# Side-chain requirements of a minibinder against Immunity protein 8

The target was Immunity protein 8 of the Rhizobium/Agrobacterium group, or possibly one domain of it: MRAEIKSYSMVGGELANYWPDDPTDFCVGMDVTVGVIGGEGGDIFSFEVCSPKWFHKNRVDKPTFARHVLFVNEYDEAAIKLAVQQLVNSVFGETWDEIATTLARYMFWEFEDYDVSSPSA

The starting design was a minibinder of 74 residues: QAVAIYVHRNARGERVANVTVAEPMVRHQRPILLREGDDPEEVRARILAFVAEHADDPALLRETARRLTLEMLR

Predicted starting complex, target first:
Amino acid sequence: MRAEIKSYSMVGGELANYWPDDPTDFCVGMDVTVGVIGGEGGDIFSFEVCSPKWFHKNRVDKPTFARHVLFVNEYDEAAIKLAVQQLVNSVFGETWDEIATTLARYMFWEFEDYDVSSPSA
Amino acid sequence: QAVAIYVHRNARGERVANVTVAEPMVRHQRPILLREGDDPEEVRARILAFVAEHADDPALLRETARRLTLEMLR
């Protein structure tokens, strides 16, 4: 079983319209929908795209773990998408949950913390 | 801070409403399955309660309520 990117989206706006005021000093949330090749639908995986300059200024005043962050020196939509495409191309498994669990090492999987005991919440 | 609601079909073919309340590096996110037979008004109320719990600005809740229609949740 192999995965493919179905779409990208962005919290708080349209990705097609996004440009940071300073492309070397920014942090933006991005989402990618990933599913089985040729399958219908996909799960949402979320991550932050940050420049190291922004991260240094805003997040490292004490020891801090960084999870689900894609670092880029300068905002470049094509380079960001290429990095995500390369990650998605590198994963495989016997089941979707195996693929999604591997992707969850890099991006926040929407079902990562899903509580099966409360399926309607 | 921003709020996003993605109504989509997941990798298993199930309909899902993913509600996200986010700012850079802080994310509150909940997928809610959209099952046949569930009351869309109850699902809408759950989404808005999640937004109210995590959104600092009441305007975000009002904007979300304006955008979130029962038709989206059917």

The site lay across several target strands and their adjoining loops. It combined nonpolar side chains, including Val11, Ile44, Trp54, Trp96, Phe108 and Phe111, with acidic ones such as Asp31, Glu48, Asp97 and Glu110. The binder met this surface with three strands and the loops between them.

All structures and binding effects described here were inferred by computation rather than observed. Each step made one mutation in the template, the best binder up to that point, and only a predicted improvement was carried forward.

## 1. A22I

In the presence of A22I, predicted binding to the target was diminished. Ala22, in the binder's second strand, rested against target Val11, as did the isoleucine. However, binder Tyr6 lost its hydrogen bond to target Asp31, and binder Met25 left target Cys27 and Glu48. The extra bulk may have displaced the sheet.

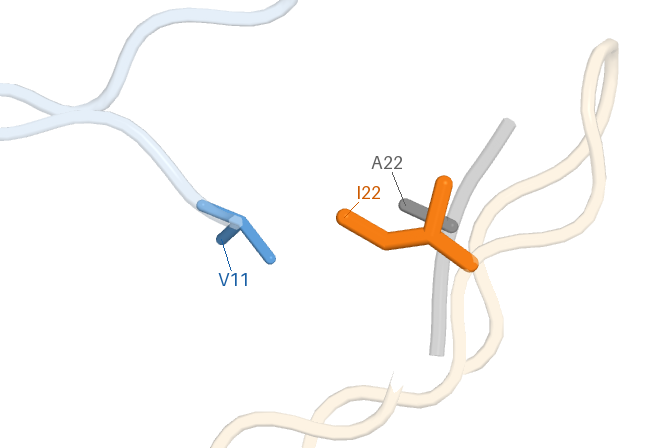
A22I beside target Val11, with the old side chain in gray, the new one in orange and the target in blue. Each close-up shows one of several predicted models, with close polar atoms joined by dashes; only those that persist from model to model count as bonds in the text.

## 2. P31L

The computed verdict on P31L was that binding worsened. Leucine retained the proline's contacts from the third strand to target Glu110, Phe111 and Tyr114. Elsewhere, binder Asn18 parted from target Ile44 and binder Gln29 lost its hydrogen bond to target Ser46, suggesting that proline had helped to align the strands.

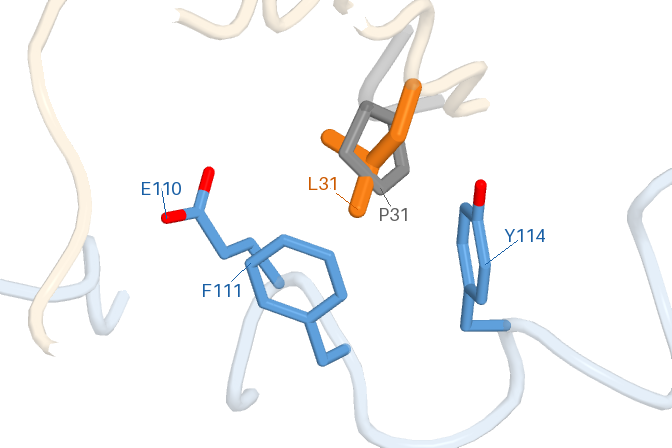
P31L with target Glu110, Phe111 and Tyr114.

## 3. A11L

The complex bearing A11L was predicted to be about as tight as that of the template. Ala11, in a binder loop, touched target Gly42 and Trp96 and formed a backbone hydrogen bond to Asp43. Leucine extended the packing to target Gly35, Val36 and Asp43 but lost that bond, and the effects may have cancelled.

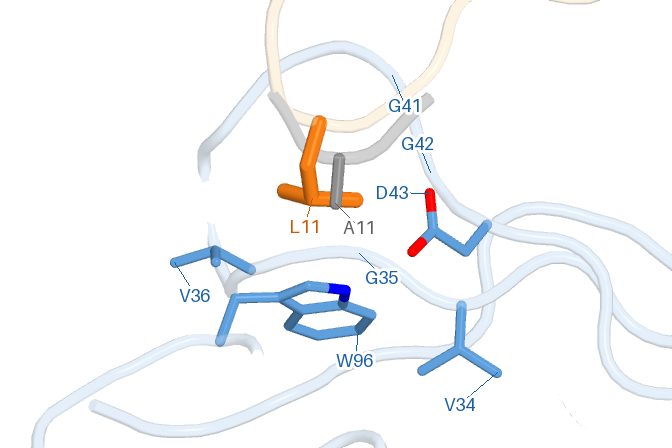
A11L among target Gly35, Val36, Gly42, Asp43 and Trp96.

## 4. Q29Y

With Q29Y present, modelled binding was diminished. Gln29, in the binder's third strand, hydrogen-bonded to target Ser46 and lay against Phe108. Tyrosine kept only the latter contact, while binder Pro31 separated from target Tyr114. An aromatic ring was apparently a poor exchange for the amide's hydrogen bond.

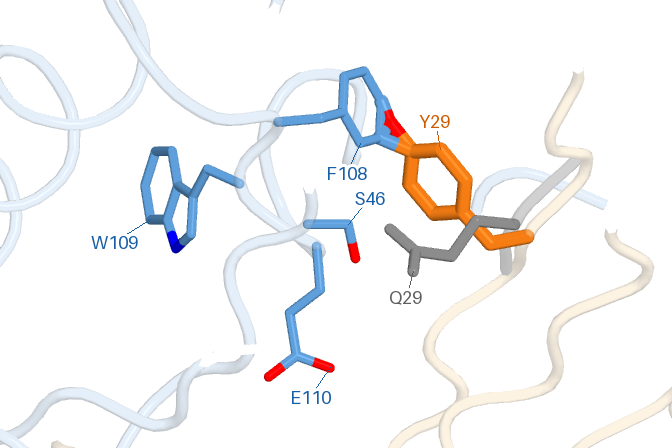
Q29Y with target Ser46, Phe108, Trp109 and Glu110.

## 5. R27W

For R27W, the verdict was a decline in predicted binding. Arg27, also in the binder's third strand, touched target Ser46 and formed a salt bridge with Glu48. Tryptophan spread over target Ser46, Phe47, Glu48 and Phe108, but broader packing probably could not replace the charge pairing.

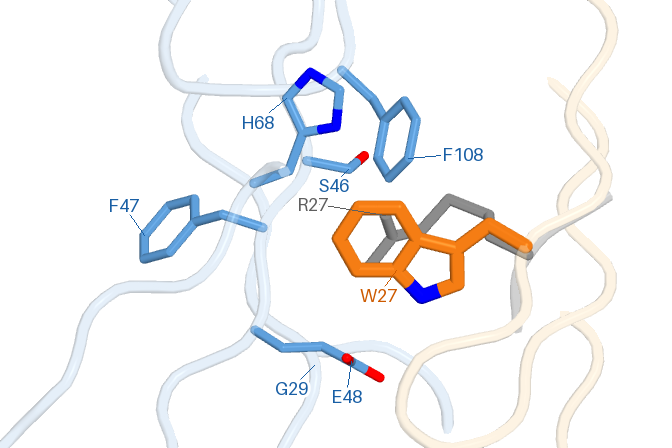
R27W with target Ser46, Phe47, Glu48 and Phe108.

## 6. H8F

The complex bearing H8F was predicted to be far looser than that of the template. His8, in the binder's first strand, lay against target Ile44 and hydrogen-bonded to Glu110. The mutant could not be placed reliably on the target, so its contacts were unknown. One plausible cause was that a phenyl ring cannot donate that hydrogen bond.

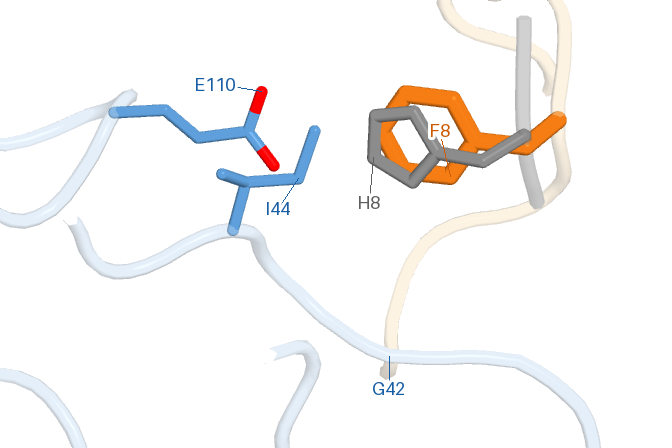
H8F near target Gly42, Ile44 and Glu110.

## 7. M25P

In the presence of M25P, predicted binding was enhanced, and the mutation entered the template. Met25, in the loop before the binder's third strand, contacted target Cys27, Glu48, Trp54, Phe55, Arg59 and Val69. Proline kept only Trp54, although binder Pro24 gained target Val28. Since packing shrank overall, the benefit may have come from a stiffer loop.

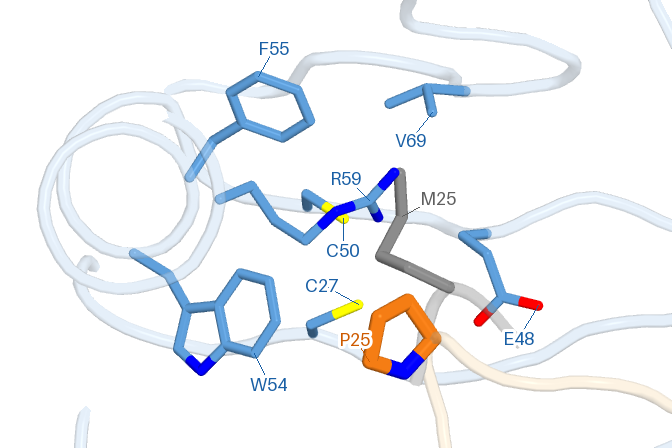
M25P among target Cys27, Glu48, Trp54, Phe55, Arg59 and Val69.

## 8. A11V

The computed verdict on A11V was improved binding, and it too was retained. Valine preserved the alanine's contacts with target Gly42 and Trp96 and its backbone hydrogen bond to Asp43, while adding packing against Asp43. Unlike leucine, this compact branched residue seemed to fill the space without disturbing the backbone.

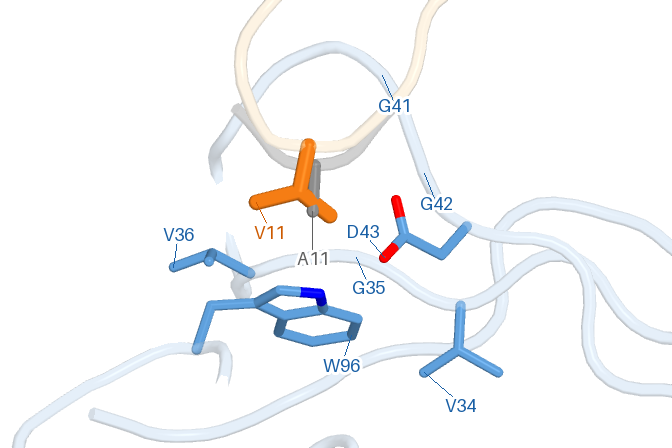
A11V with target Gly42, Asp43 and Trp96.

## 9. Y6R

The complex bearing Y6R was predicted to be tighter, and this design became the template. Tyr6, in the binder's first strand, had touched target Ser9 and Ile44 and hydrogen-bonded to Asp31 and the Met10 backbone. Arginine kept Ile44 and formed a salt bridge with Asp31, as binder Arg27 lost its own bridge to that residue. Position 6 may have been the better place from which to pair with this carboxylate.

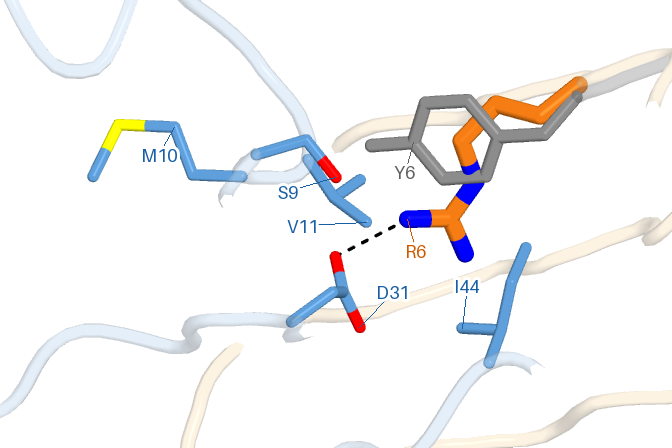
Y6R with target Ser9, Met10, Asp31 and Ile44.

## 10. Q29H

With Q29H present, computed binding was diminished. Histidine stayed against target Phe108 but lacked the glutamine's hydrogen bond to Ser46. Binder Arg27 exchanged its salt bridge with target Glu48 for a hydrogen bond to the Phe47 backbone, and binder Pro24 left target Cys27 and Val28. Polarity alone seemed insufficient without the reach and flexibility of glutamine.

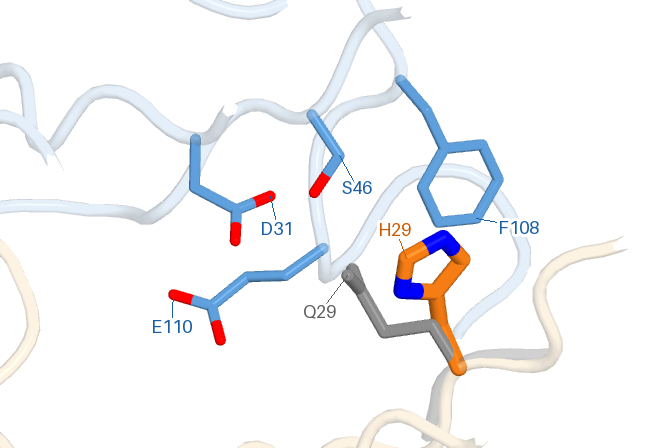
Q29H with target Asp31, Ser46, Phe108 and Glu110.

## 11. Q29Y

The verdict on Q29Y, repeated in the newer template, was worsened predicted binding. Tyrosine now touched both target Ser46 and Phe108, yet still did not reproduce the glutamine's hydrogen bond. Binder Arg27 shifted from target Ser46 to Gly29, and binder Pro24 lost target Cys27 and Val28, consistent with a ring unsettling its neighbours.

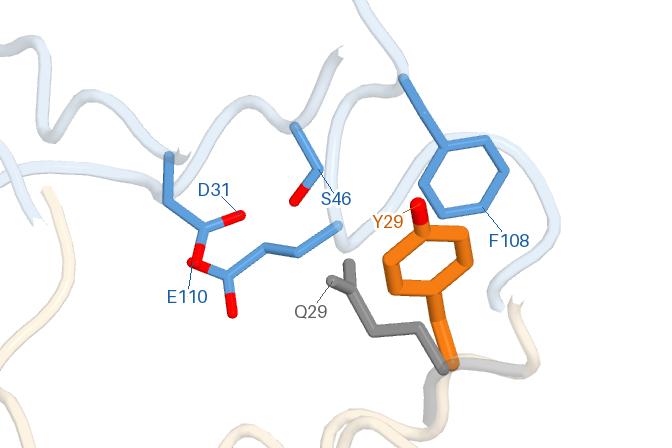
Q29Y near target Asp31, Ser46, Phe108 and Glu110.

## 12. H54F

The complex bearing H54F was expected to be essentially as tight as that of the template. Neither side chain at this position in the binder's first helix made lasting contact with the target, which probably explained the indifference.

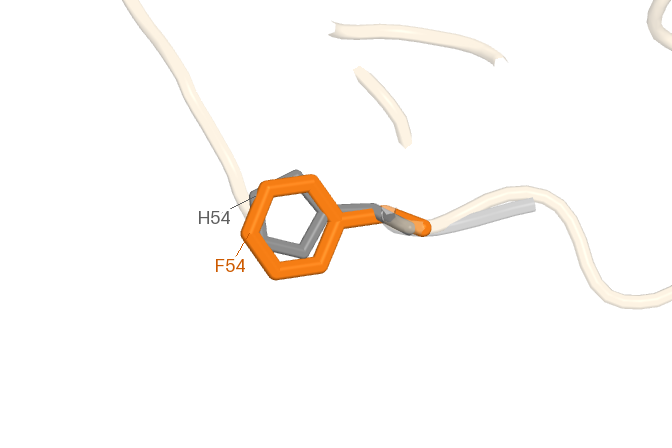
H54F in the binder, with no target residue near enough to be drawn.

## 13. V11R

In the presence of V11R, predicted binding was greatly diminished. Arginine in this binder loop kept the contact with target Trp96 and the backbone hydrogen bond to Asp43, and reached Val36. It lost the valine's packing against target Gly42 and Asp43, while binder Arg46 left target Ser120. A long, charged side chain probably fitted poorly where a small nonpolar one had nestled.

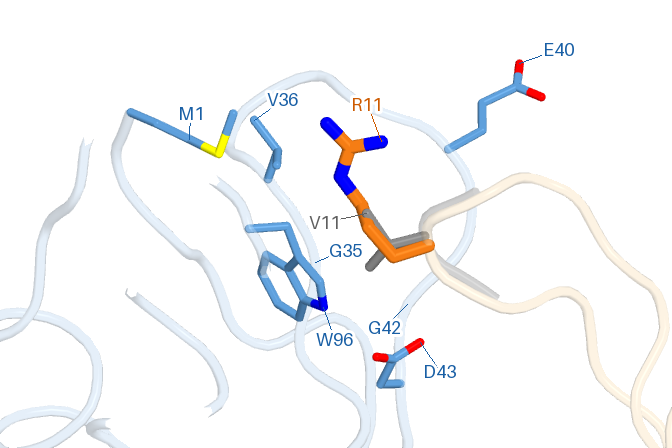
V11R among target Val36, Gly42, Asp43 and Trp96.

## 14. P25A

The computed verdict on P25A was much worse binding. In the current template, Pro25 lay against target Trp54 and Arg59, whereas alanine only grazed Arg59. Binder Pro24 also lost target Cys27 and Val28, and binder Arg27 its salt bridge to target Glu48. Lacking both the rigidity of proline and the bulk of methionine, alanine may have left the loop unanchored.

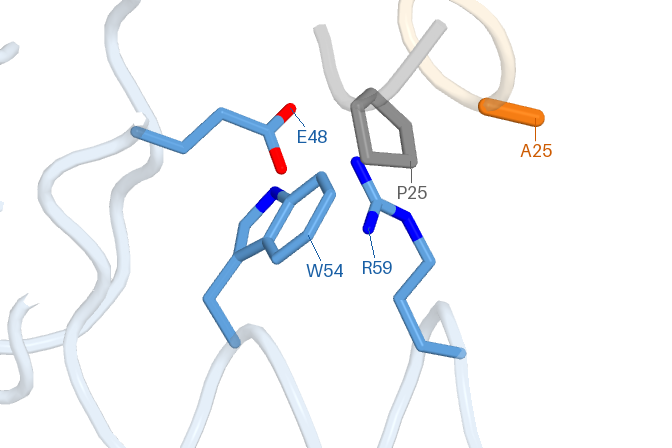
P25A with target Glu48, Trp54 and Arg59.

## 15. N10Y

The complex bearing N10Y was predicted to be far looser than that of the template. Asn10, at the end of the binder's first strand, rested on target Phe111. No dependable binding arrangement emerged for the mutant, so crowding by the larger ring remained a conjecture.

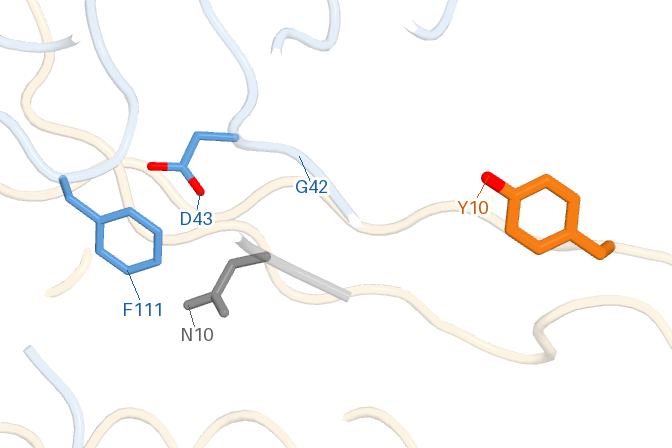
N10Y superimposed on the template's pose, with target Gly42, Asp43 and Phe111.

## 16. R35M

With R35M present, modelled binding appeared unaffected. Arg35, in a binder loop, only brushed target Tyr114 and Pro119, and methionine made no persistent contact. Binder Asn10 lost its contact with target Phe111 at no evident cost.

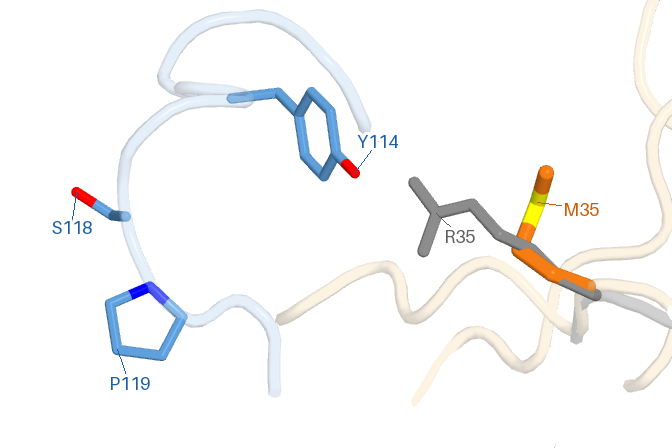
R35M near target Tyr114, Ser118 and Pro119.

## 17. R46K

For R46K, the verdict was that predicted binding held steady. Arg46, in the binder's first helix, touched target Ser120, whereas lysine found no stable partner. This contact near the end of the target chain probably contributed little.

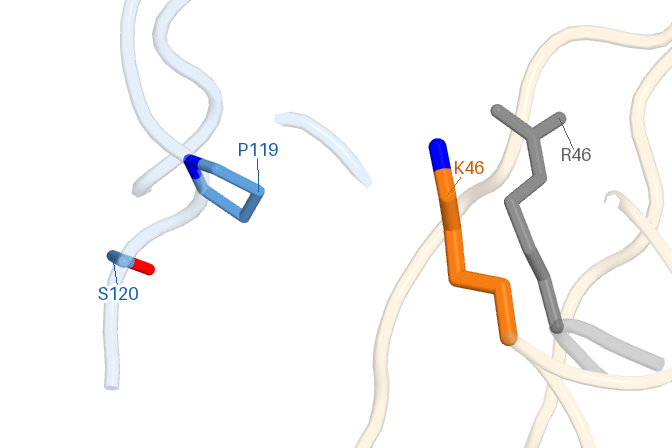
R46K near target Pro119 and Ser120.

## The final design and the preferences of the site

The best design carried Y6R+A11V+M25P and was predicted to bind far better than the starting design, with a confidently modelled interface. Its sequence was: QAVAIRVHRNVRGERVANVTVAEPPVRHQRPILLREGDDPEEVRARILAFVAEHADDPALLRETARRLTLEMLR

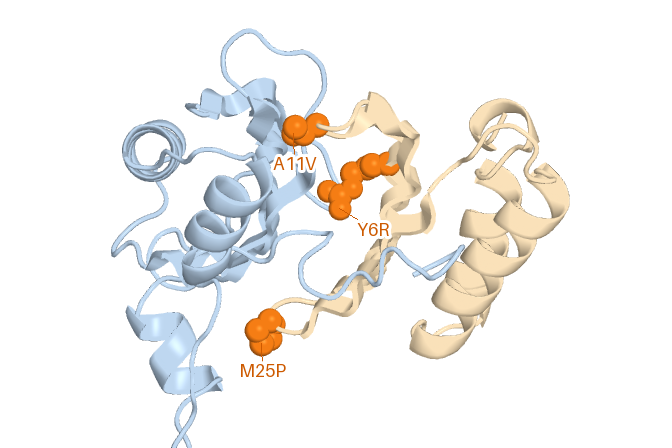
The final complex, with the target in pale blue, the binder in pale orange and the side chains of Y6R+A11V+M25P as orange spheres.

The predictions favored a binder that supplied partners for the target's polar groups: Arg6 for target Asp31, His8 for Glu110, Arg27 for Glu48 and Gln29 for Ser46. They also favored a compact nonpolar valine at binder position 11, beside target Trp96, and prolines at positions 25 and 31, probably for backbone shape. The salt bridge from binder Arg12 to target Asp97 persisted but was not tested, while binder positions 35, 46 and 54 tolerated the substitutions tried.

The predictions disfavored added bulk at binder positions 10 and 22, arginine at 11, alanine at 25, and aromatic replacements that removed a hydrogen bond or salt bridge at 8, 27 or 29. On this target, they rewarded well-placed polar pairs and closely fitting loops more than larger side chains.